Engineer: The target is a DNA-binding helix-turn-helix protein: MELDLRRIKAERIAKGYTQDVVAEKMGWKSRAPYAKRENGVVPFGADELAEFGNILGYSVNELGIFFTKNVPGRERKGAN

The starting nanobody, numbered sequentially along its chain, is: QVQLQESGGGLVQPGGSLRLSCAASGFPEDTVLSSWVRQAPGEGREWVSSISPVGDIKWYADSVKGRFTIARDNVKNTLYLLMDSLKSDDTAVYYCAKIVYESGSEFEQYWGQGTQVTVSS

The predicted pose of the binder on its target:
């Protein structure tokens, strides 16, 4: 399972948040720390992803939506 | 250059308490420490607790829930672990860390030298 940065971006946009707004809610002083994570320049912290999900209204149990191969009805990785 | 310094470990009796501290400097881009992990002799590293960047969400391993409390002073960029009701199973080297996602796995990206906690009867 890999972190799906395209899904992360899509979920932010769907909630109507700019990168500036998310960065502020994450406790960051500018947009750049968030932008670098969304663009794959800096790895997302596990704590940071959990906070991001919380900002978007997801529980910790729902964070699986941000990972690849979490598609209903598909074989799990390594089950081929 | 990121520098981490754990402290506060020691020898205690079962039922005792300790407060661990981790001071950090050199983190880029408003990055803060988030996690404690531990490693007992002959074992792999075990995640203990994490705190969100804002500090509004805290997580604990089942083995420490109700006994340990994580806290952070964001002004000093200092992470704490308040350990109560200590048991022999808590004997380990404790590390502060930042855990990140890489290629479908988690890695501890930054960690210190650790502080020894020994709980002996």

Analyst: The structures and binding effects are all predictions, not measurements, and may be mistaken.

Engineer: What is the binding consequence of V to T at position 32 of the binder?

Analyst: A large predicted decline. V32, in CDR1, only grazes the target's D47, yet with threonine no reliable binding arrangement emerges. So slight a contact doesn't explain the loss. Replacing a methyl with a hydroxyl may disturb the loop's own packing. The starting sequence remains the working design.

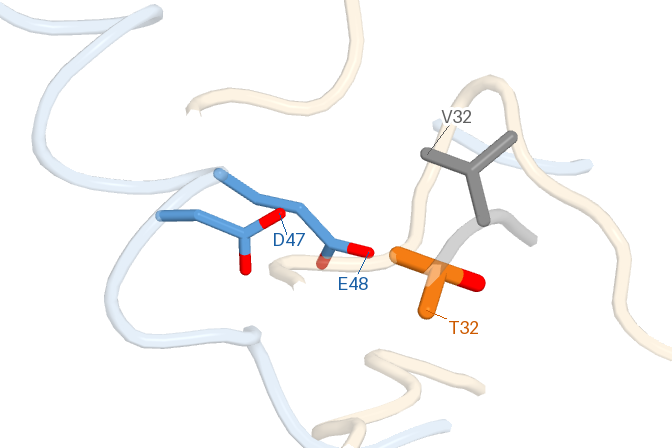
V to T at position 32, overlaid on the earlier pose, with the old side chain gray, the new one orange and target D47 and E48 blue. These views use one predicted model apiece and draw its polar contacts as dashes; only those that persist from model to model count as bonds in the text.

Engineer: How would D to N at position 30 change engagement with the target?

Analyst: It is predicted to weaken engagement greatly. D30, in CDR1, rests against the target's W28 and hydrogen-bonds to it through the binder's backbone. With asparagine, the binder can't be placed with confidence. The shape is similar but the negative charge is gone, which suggests that charge matters here.

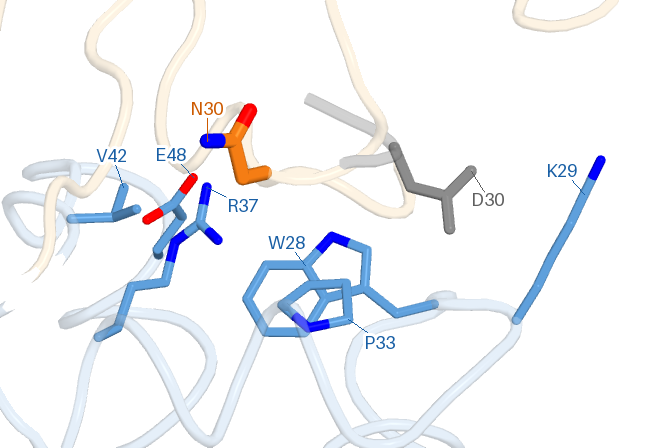
D to N at position 30, overlaid on the earlier pose beside target W28, P33 and R37.

Engineer: Would S to G at position 105 hurt how the binder sticks?

Analyst: No, it's predicted to help, and this becomes the working design. Either residue at this CDR3 position just brushes the target's M1. The gains lie elsewhere: binder D30 adds a backbone hydrogen bond to target R37, binder I57 meets target E51, and binder W59 reaches target V60. Glycine's flexible backbone may let the binder settle better, though the local contact doesn't establish that.

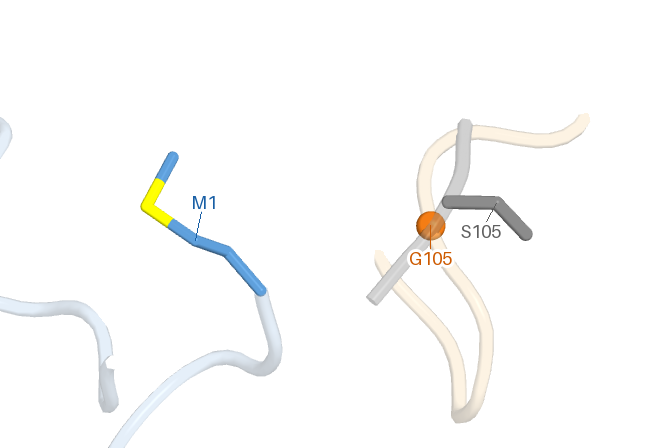
S to G at position 105, with target M1.

Engineer: Suppose V to L at position 100 were present. Would this be a poorer binder?

Analyst: Yes, a much poorer one in the prediction. V100, in CDR3, lies against the target's P43, F44 and G45, and leucine keeps only P43. The binder shifts, its E29 and T31 gaining polar contacts while its D30 loses a salt bridge and backbone hydrogen bond to target R37. The longer side chain probably fits poorly against this target loop.

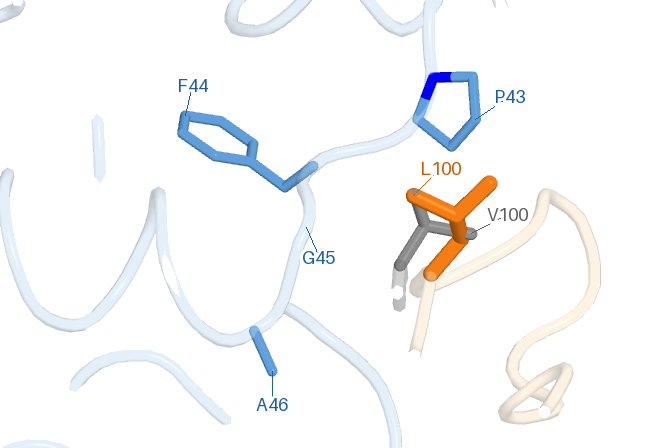
V to L at position 100, with target P43, F44, G45 and A46.

Engineer: Is complex formation favoured or disfavoured by D to Q at position 30?

Analyst: Strongly disfavoured, as modelled. In the working design, D30 touches the target's W28 and P33, makes backbone hydrogen bonds to W28 and R37, and pairs with R37's positive charge. Glutamine gives no dependable complex. It is longer and neutral, so losing the salt bridge is a plausible cause.

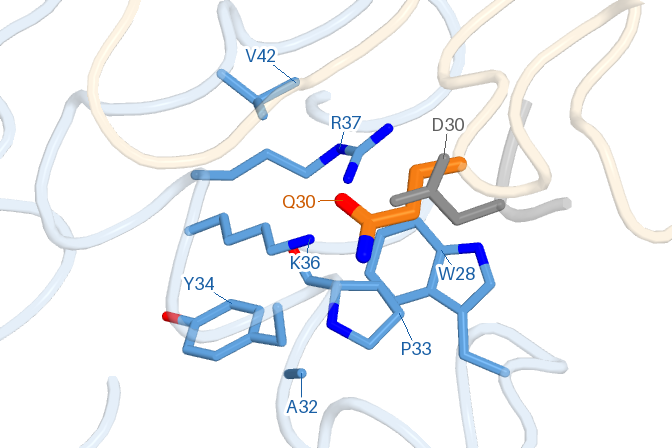
D to Q at position 30, overlaid on the earlier pose near target W28, P33 and R37.

Engineer: Does S to L at position 52 make this a weaker binder?

Analyst: Yes, it's predicted to be far weaker. S52, in CDR2, hydrogen-bonds to E51 on a target helix, and the leucine design finds no convincing placement. Leucine's side chain can't make that bond, and it likely crowds an acidic surface with nonpolar bulk.

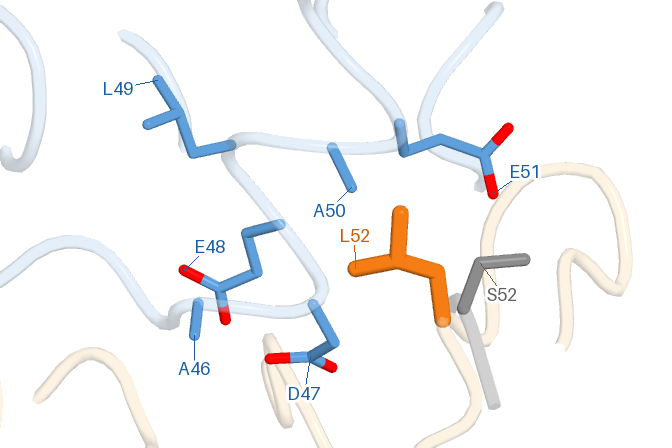
S to L at position 52, overlaid on the earlier pose by target D47, A50 and E51.

Engineer: Briefly, what does P to I at position 53 do to binding?

Analyst: A steep decline is predicted. P53, in CDR2, nestles against the target's D47, E48 and E51. With isoleucine, the binding arrangement becomes uncertain. Proline may help shape the loop, and a branched hydrocarbon has little to offer those acidic neighbours.

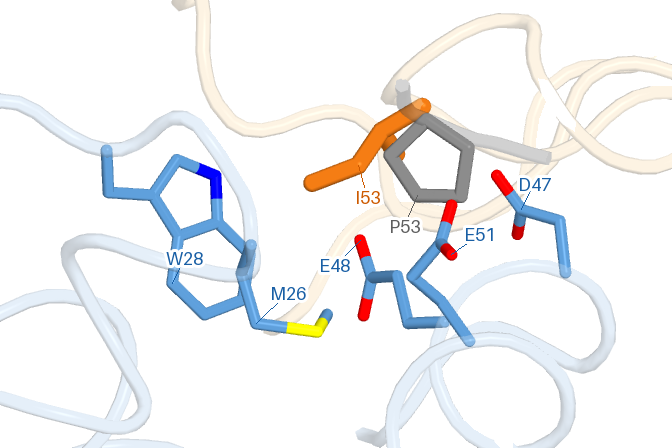
P to I at position 53, overlaid on the earlier pose with target D47, E48 and E51.

Engineer: How would S to K at position 52 alter engagement?

Analyst: It is expected to weaken engagement sharply. Serine's hydrogen bond to target E51 is given up, and no trustworthy complex takes shape. A positive charge might seem suited to that glutamate, but lysine fares like leucine, which points to limited room at this position.

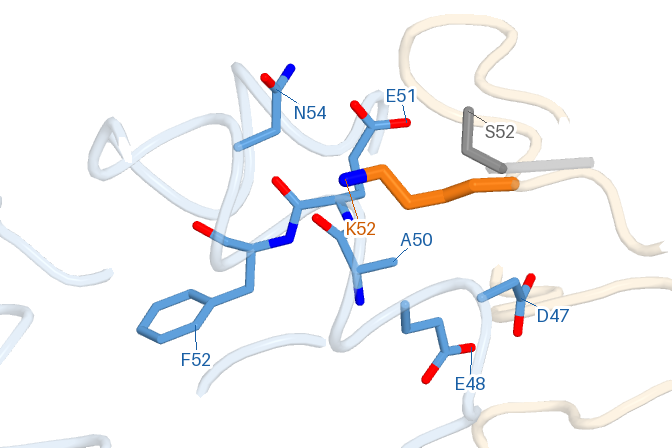
S to K at position 52, overlaid on the earlier pose beside target D47, E48 and E51.

Engineer: Would I to D at position 57 hurt the binder's hold?

Analyst: Yes, it's predicted to hurt badly. I57, in CDR2, leans on the target's E51 and N54. Aspartate instead puts a negative charge close to E51. The binder moves, and its V54 loses contact with target M26 and E51, including a backbone hydrogen bond. Charge repulsion probably displaces this part of the loop.

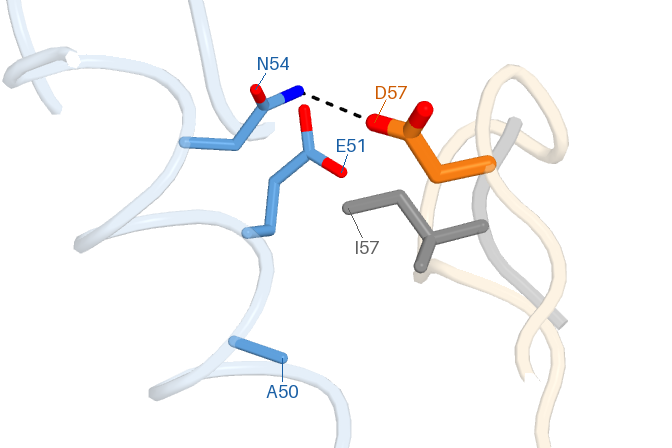
I to D at position 57, with target A50, E51 and N54.

Engineer: Suppose the binder carried P to R at position 53. Would it bind more poorly?

Analyst: No, it's predicted to bind better, so R53 joins G105 in the working design. Proline lies against target D47, E48 and E51. Arginine keeps those neighbours, adds backbone hydrogen bonds with D47 and E51, lies along target W28, and hydrogen-bonds to the backbone of target M26 and G27. Its long stem and polar tip seem to suit this site. Elsewhere, binder D56 bonds to target N54 and binder Y101 settles against target F44, while binder I57 and W59 let go of target E51 and D47, respectively.

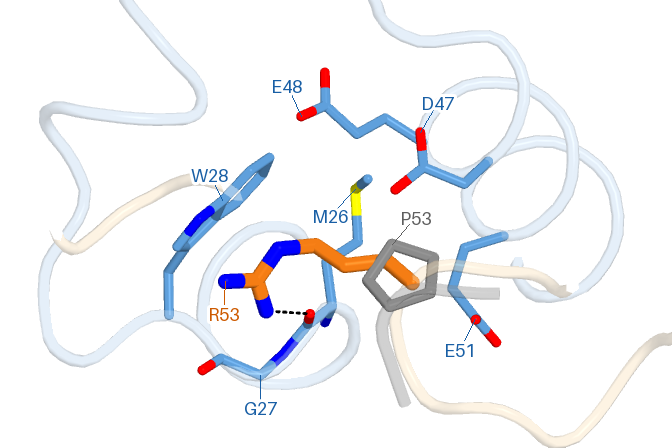
P to R at position 53, with target M26, G27, W28, D47, E48 and E51.

Engineer: Does I to F at position 99 favour or disfavour the complex?

Analyst: It disfavours the complex, by prediction. I99, in CDR3, rests against the target's A46 and shares a backbone-to-backbone hydrogen bond with it. Phenylalanine keeps the bond but loses the packing, and binder D30 loses its backbone hydrogen bond to target R37. The rigid ring may be an awkward fit.

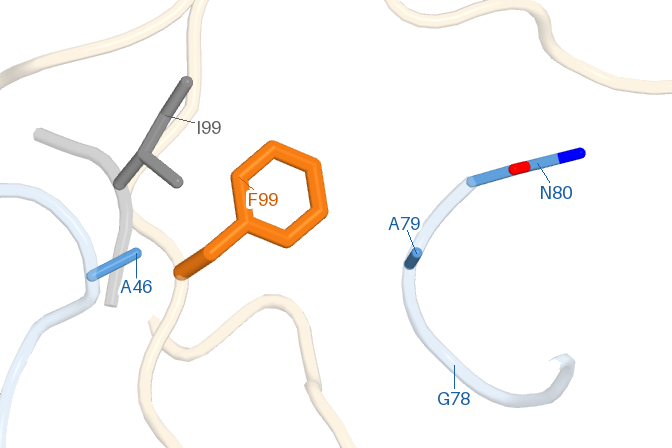
I to F at position 99, with target A46, G78, A79 and N80.

Engineer: Does R to W at position 53 weaken binding?

Analyst: Yes, computed binding is much weaker. The tryptophan design has no well-defined position on the target. Although large, tryptophan presumably can't reproduce arginine's flexible reach and hydrogen bonds to the backbone of target M26 and G27, so size alone seems insufficient.

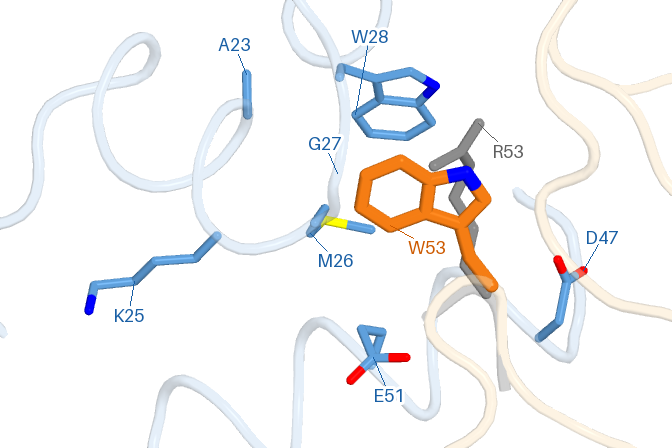
R to W at position 53, overlaid on the earlier pose near target M26, G27 and W28.

Engineer: Sum up the effect on binding of D to S at position 30.

Analyst: A major decline, as modelled. Aspartate sits against target W28 and P33 and pairs with R37, whereas serine yields no reliable complex. Serine is small and can hydrogen-bond, but that apparently doesn't replace a negative charge.

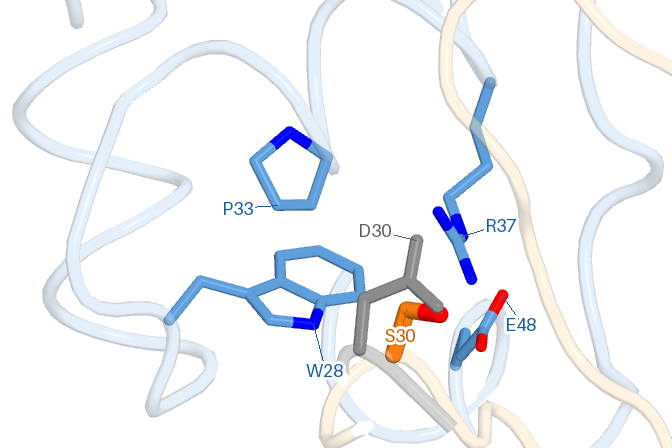
D to S at position 30, overlaid on the earlier pose with target W28, P33 and R37.

Engineer: What would W to L at position 59 do to engagement?

Analyst: It weakens predicted engagement. W59, in CDR2, spans the target's A46, A50 and V60, while leucine reaches only V60. Both are hydrophobic, so the broad ring's coverage of this nonpolar patch is probably what matters.

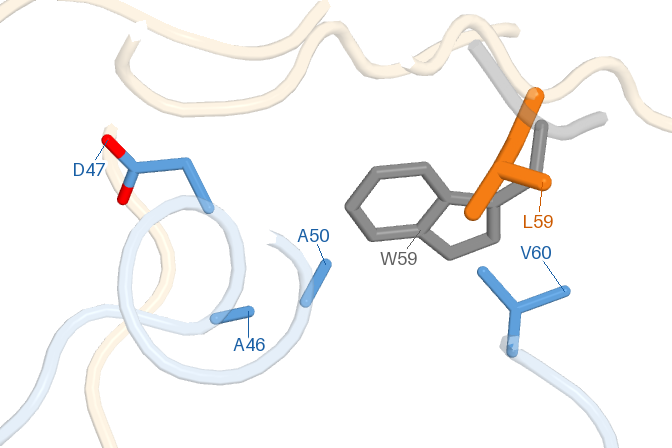
W to L at position 59, with target A46, D47, A50 and V60.

Engineer: Would I to L at position 99 hurt how the binder sticks?

Analyst: No, no real effect is expected, and the working design keeps I99. Leucine retains the backbone hydrogen bond with target A46 but loses the packing against it. That packing therefore seems dispensable, and its loss alone can't explain the phenylalanine result.

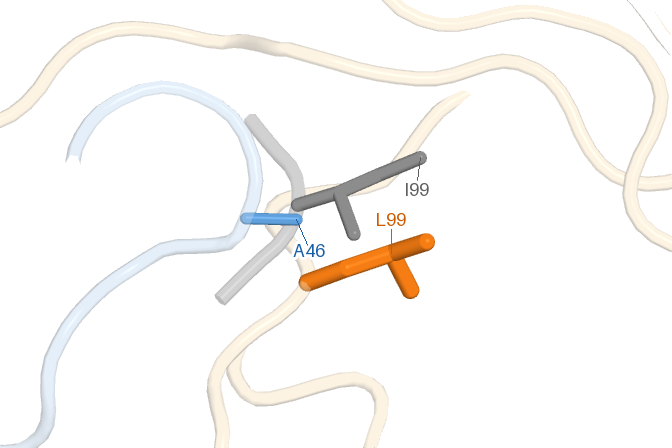
I to L at position 99, with target A46.

Engineer: Suppose R to L at position 53 were present. Would the binder be poorer?

Analyst: Yes, far poorer by prediction. No credible placement emerges with leucine, which lacks the length and polar tip that link arginine to the backbone of target M26 and G27. Together with isoleucine and tryptophan, it suggests that bulky hydrophobic residues suit this site poorly, though compact proline is tolerated.

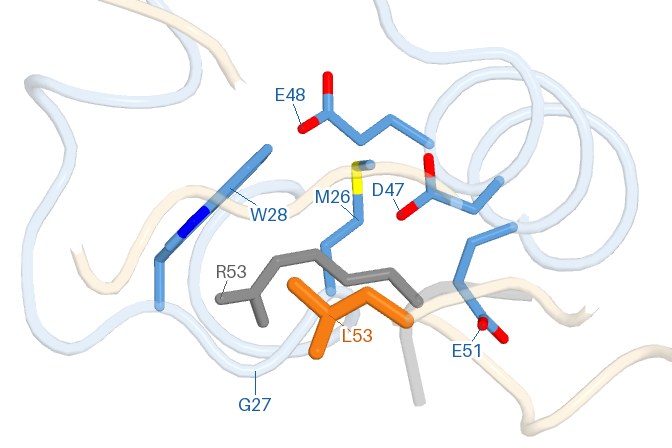
R to L at position 53, overlaid on the earlier pose beside target M26, G27, W28 and E51.

Engineer: Is complex formation favoured or disfavoured by I to G at position 99?

Analyst: It's predicted to be heavily disfavoured. The backbone hydrogen bond with target A46 survives, but the packing there goes. Binder V100 and Y101 also stop resting against target F44, and binder D30 loses its backbone bond to target R37. A medium aliphatic side chain may brace this stretch of CDR3 and keep its neighbours in place.

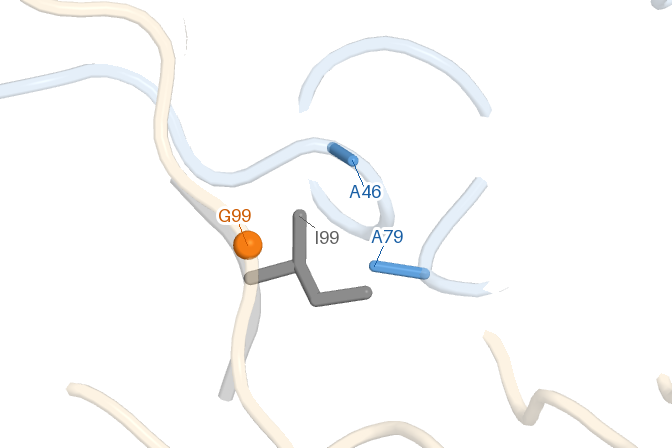
I to G at position 99, with target A46 and A79.

Engineer: Does S to R at position 52 make the binder weaker?

Analyst: Yes, much weaker in the prediction. Serine's hydrogen bond to target E51 gives way to an unresolved binding arrangement. Arginine helps at neighbouring position 53, but here it behaves like lysine and leucine, again suggesting a space too tight for a large residue.

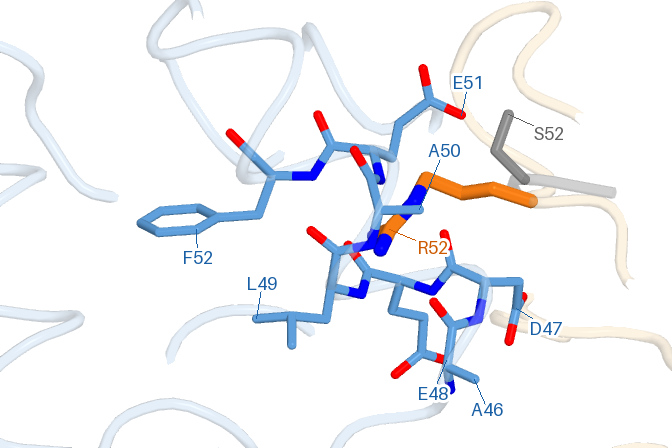
S to R at position 52, overlaid on the earlier pose near target D47, E48 and E51.

Engineer: In short, what is the binding consequence of D to T at position 30?

Analyst: A severe predicted decline. With threonine, the binder has no dependable placement. Like asparagine, glutamine and serine, threonine is polar but neutral, which supports the inference that aspartate's charge beside target R37 is important.

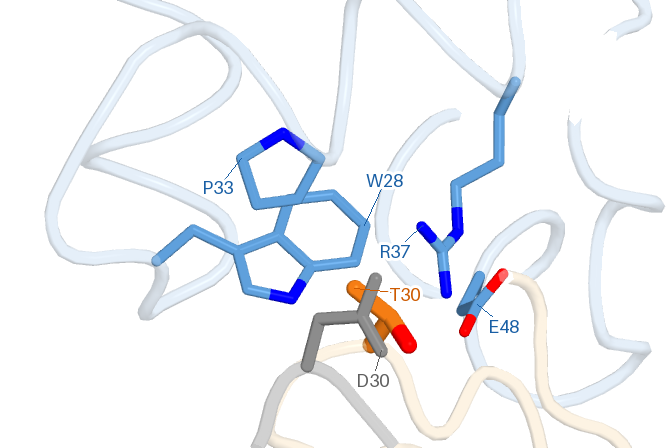
D to T at position 30, overlaid on the earlier pose by target W28, P33 and R37.

Engineer: Which design comes out best overall?

Analyst: The one with two mutations, S to G at position 105 and P to R at position 53. It is predicted to bind far better than the start, with a confidently modelled interface. Its sequence is: QVQLQESGGGLVQPGGSLRLSCAASGFPEDTVLSSWVRQAPGEGREWVSSISRVGDIKWYADSVKGRFTIARDNVKNTLYLLMDSLKSDDTAVYYCAKIVYESGGEFEQYWGQGTQVTVSS

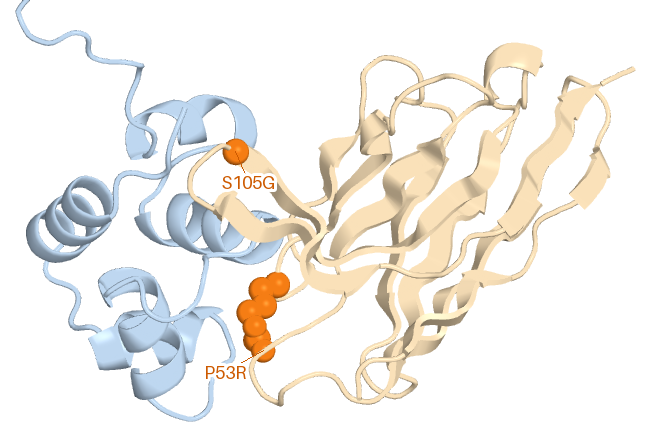
The whole final complex, with the target pale blue, the binder pale orange and the changed residues R53 and G105 as orange spheres.

Engineer: What does this target want from a binder?

Analyst: In CDR1, the predictions favour aspartate at position 30, facing target R37, and valine over threonine at 32. In CDR2, they favour a small hydrogen-bonding serine at 52 beside target E51, arginine at 53 reaching the backbone of target M26 and G27, nonpolar isoleucine at 57, and a broad tryptophan at 59 over target A46, A50 and V60.

In CDR3, they favour isoleucine or leucine at 99, compact valine at 100 against target P43 to G45, and glycine at 105. Binder K98 forms salt bridges with target D47 and E48, and binder Y101 sits among target L3, F44, L49 and F67, though no mutation tests either.

The predictions argue against neutral replacements at binder position 30, large residues at 52, bulky hydrophobic ones at 53, a negative charge at 57, a smaller side chain at 59, glycine or phenylalanine at 99, and extra length at 100.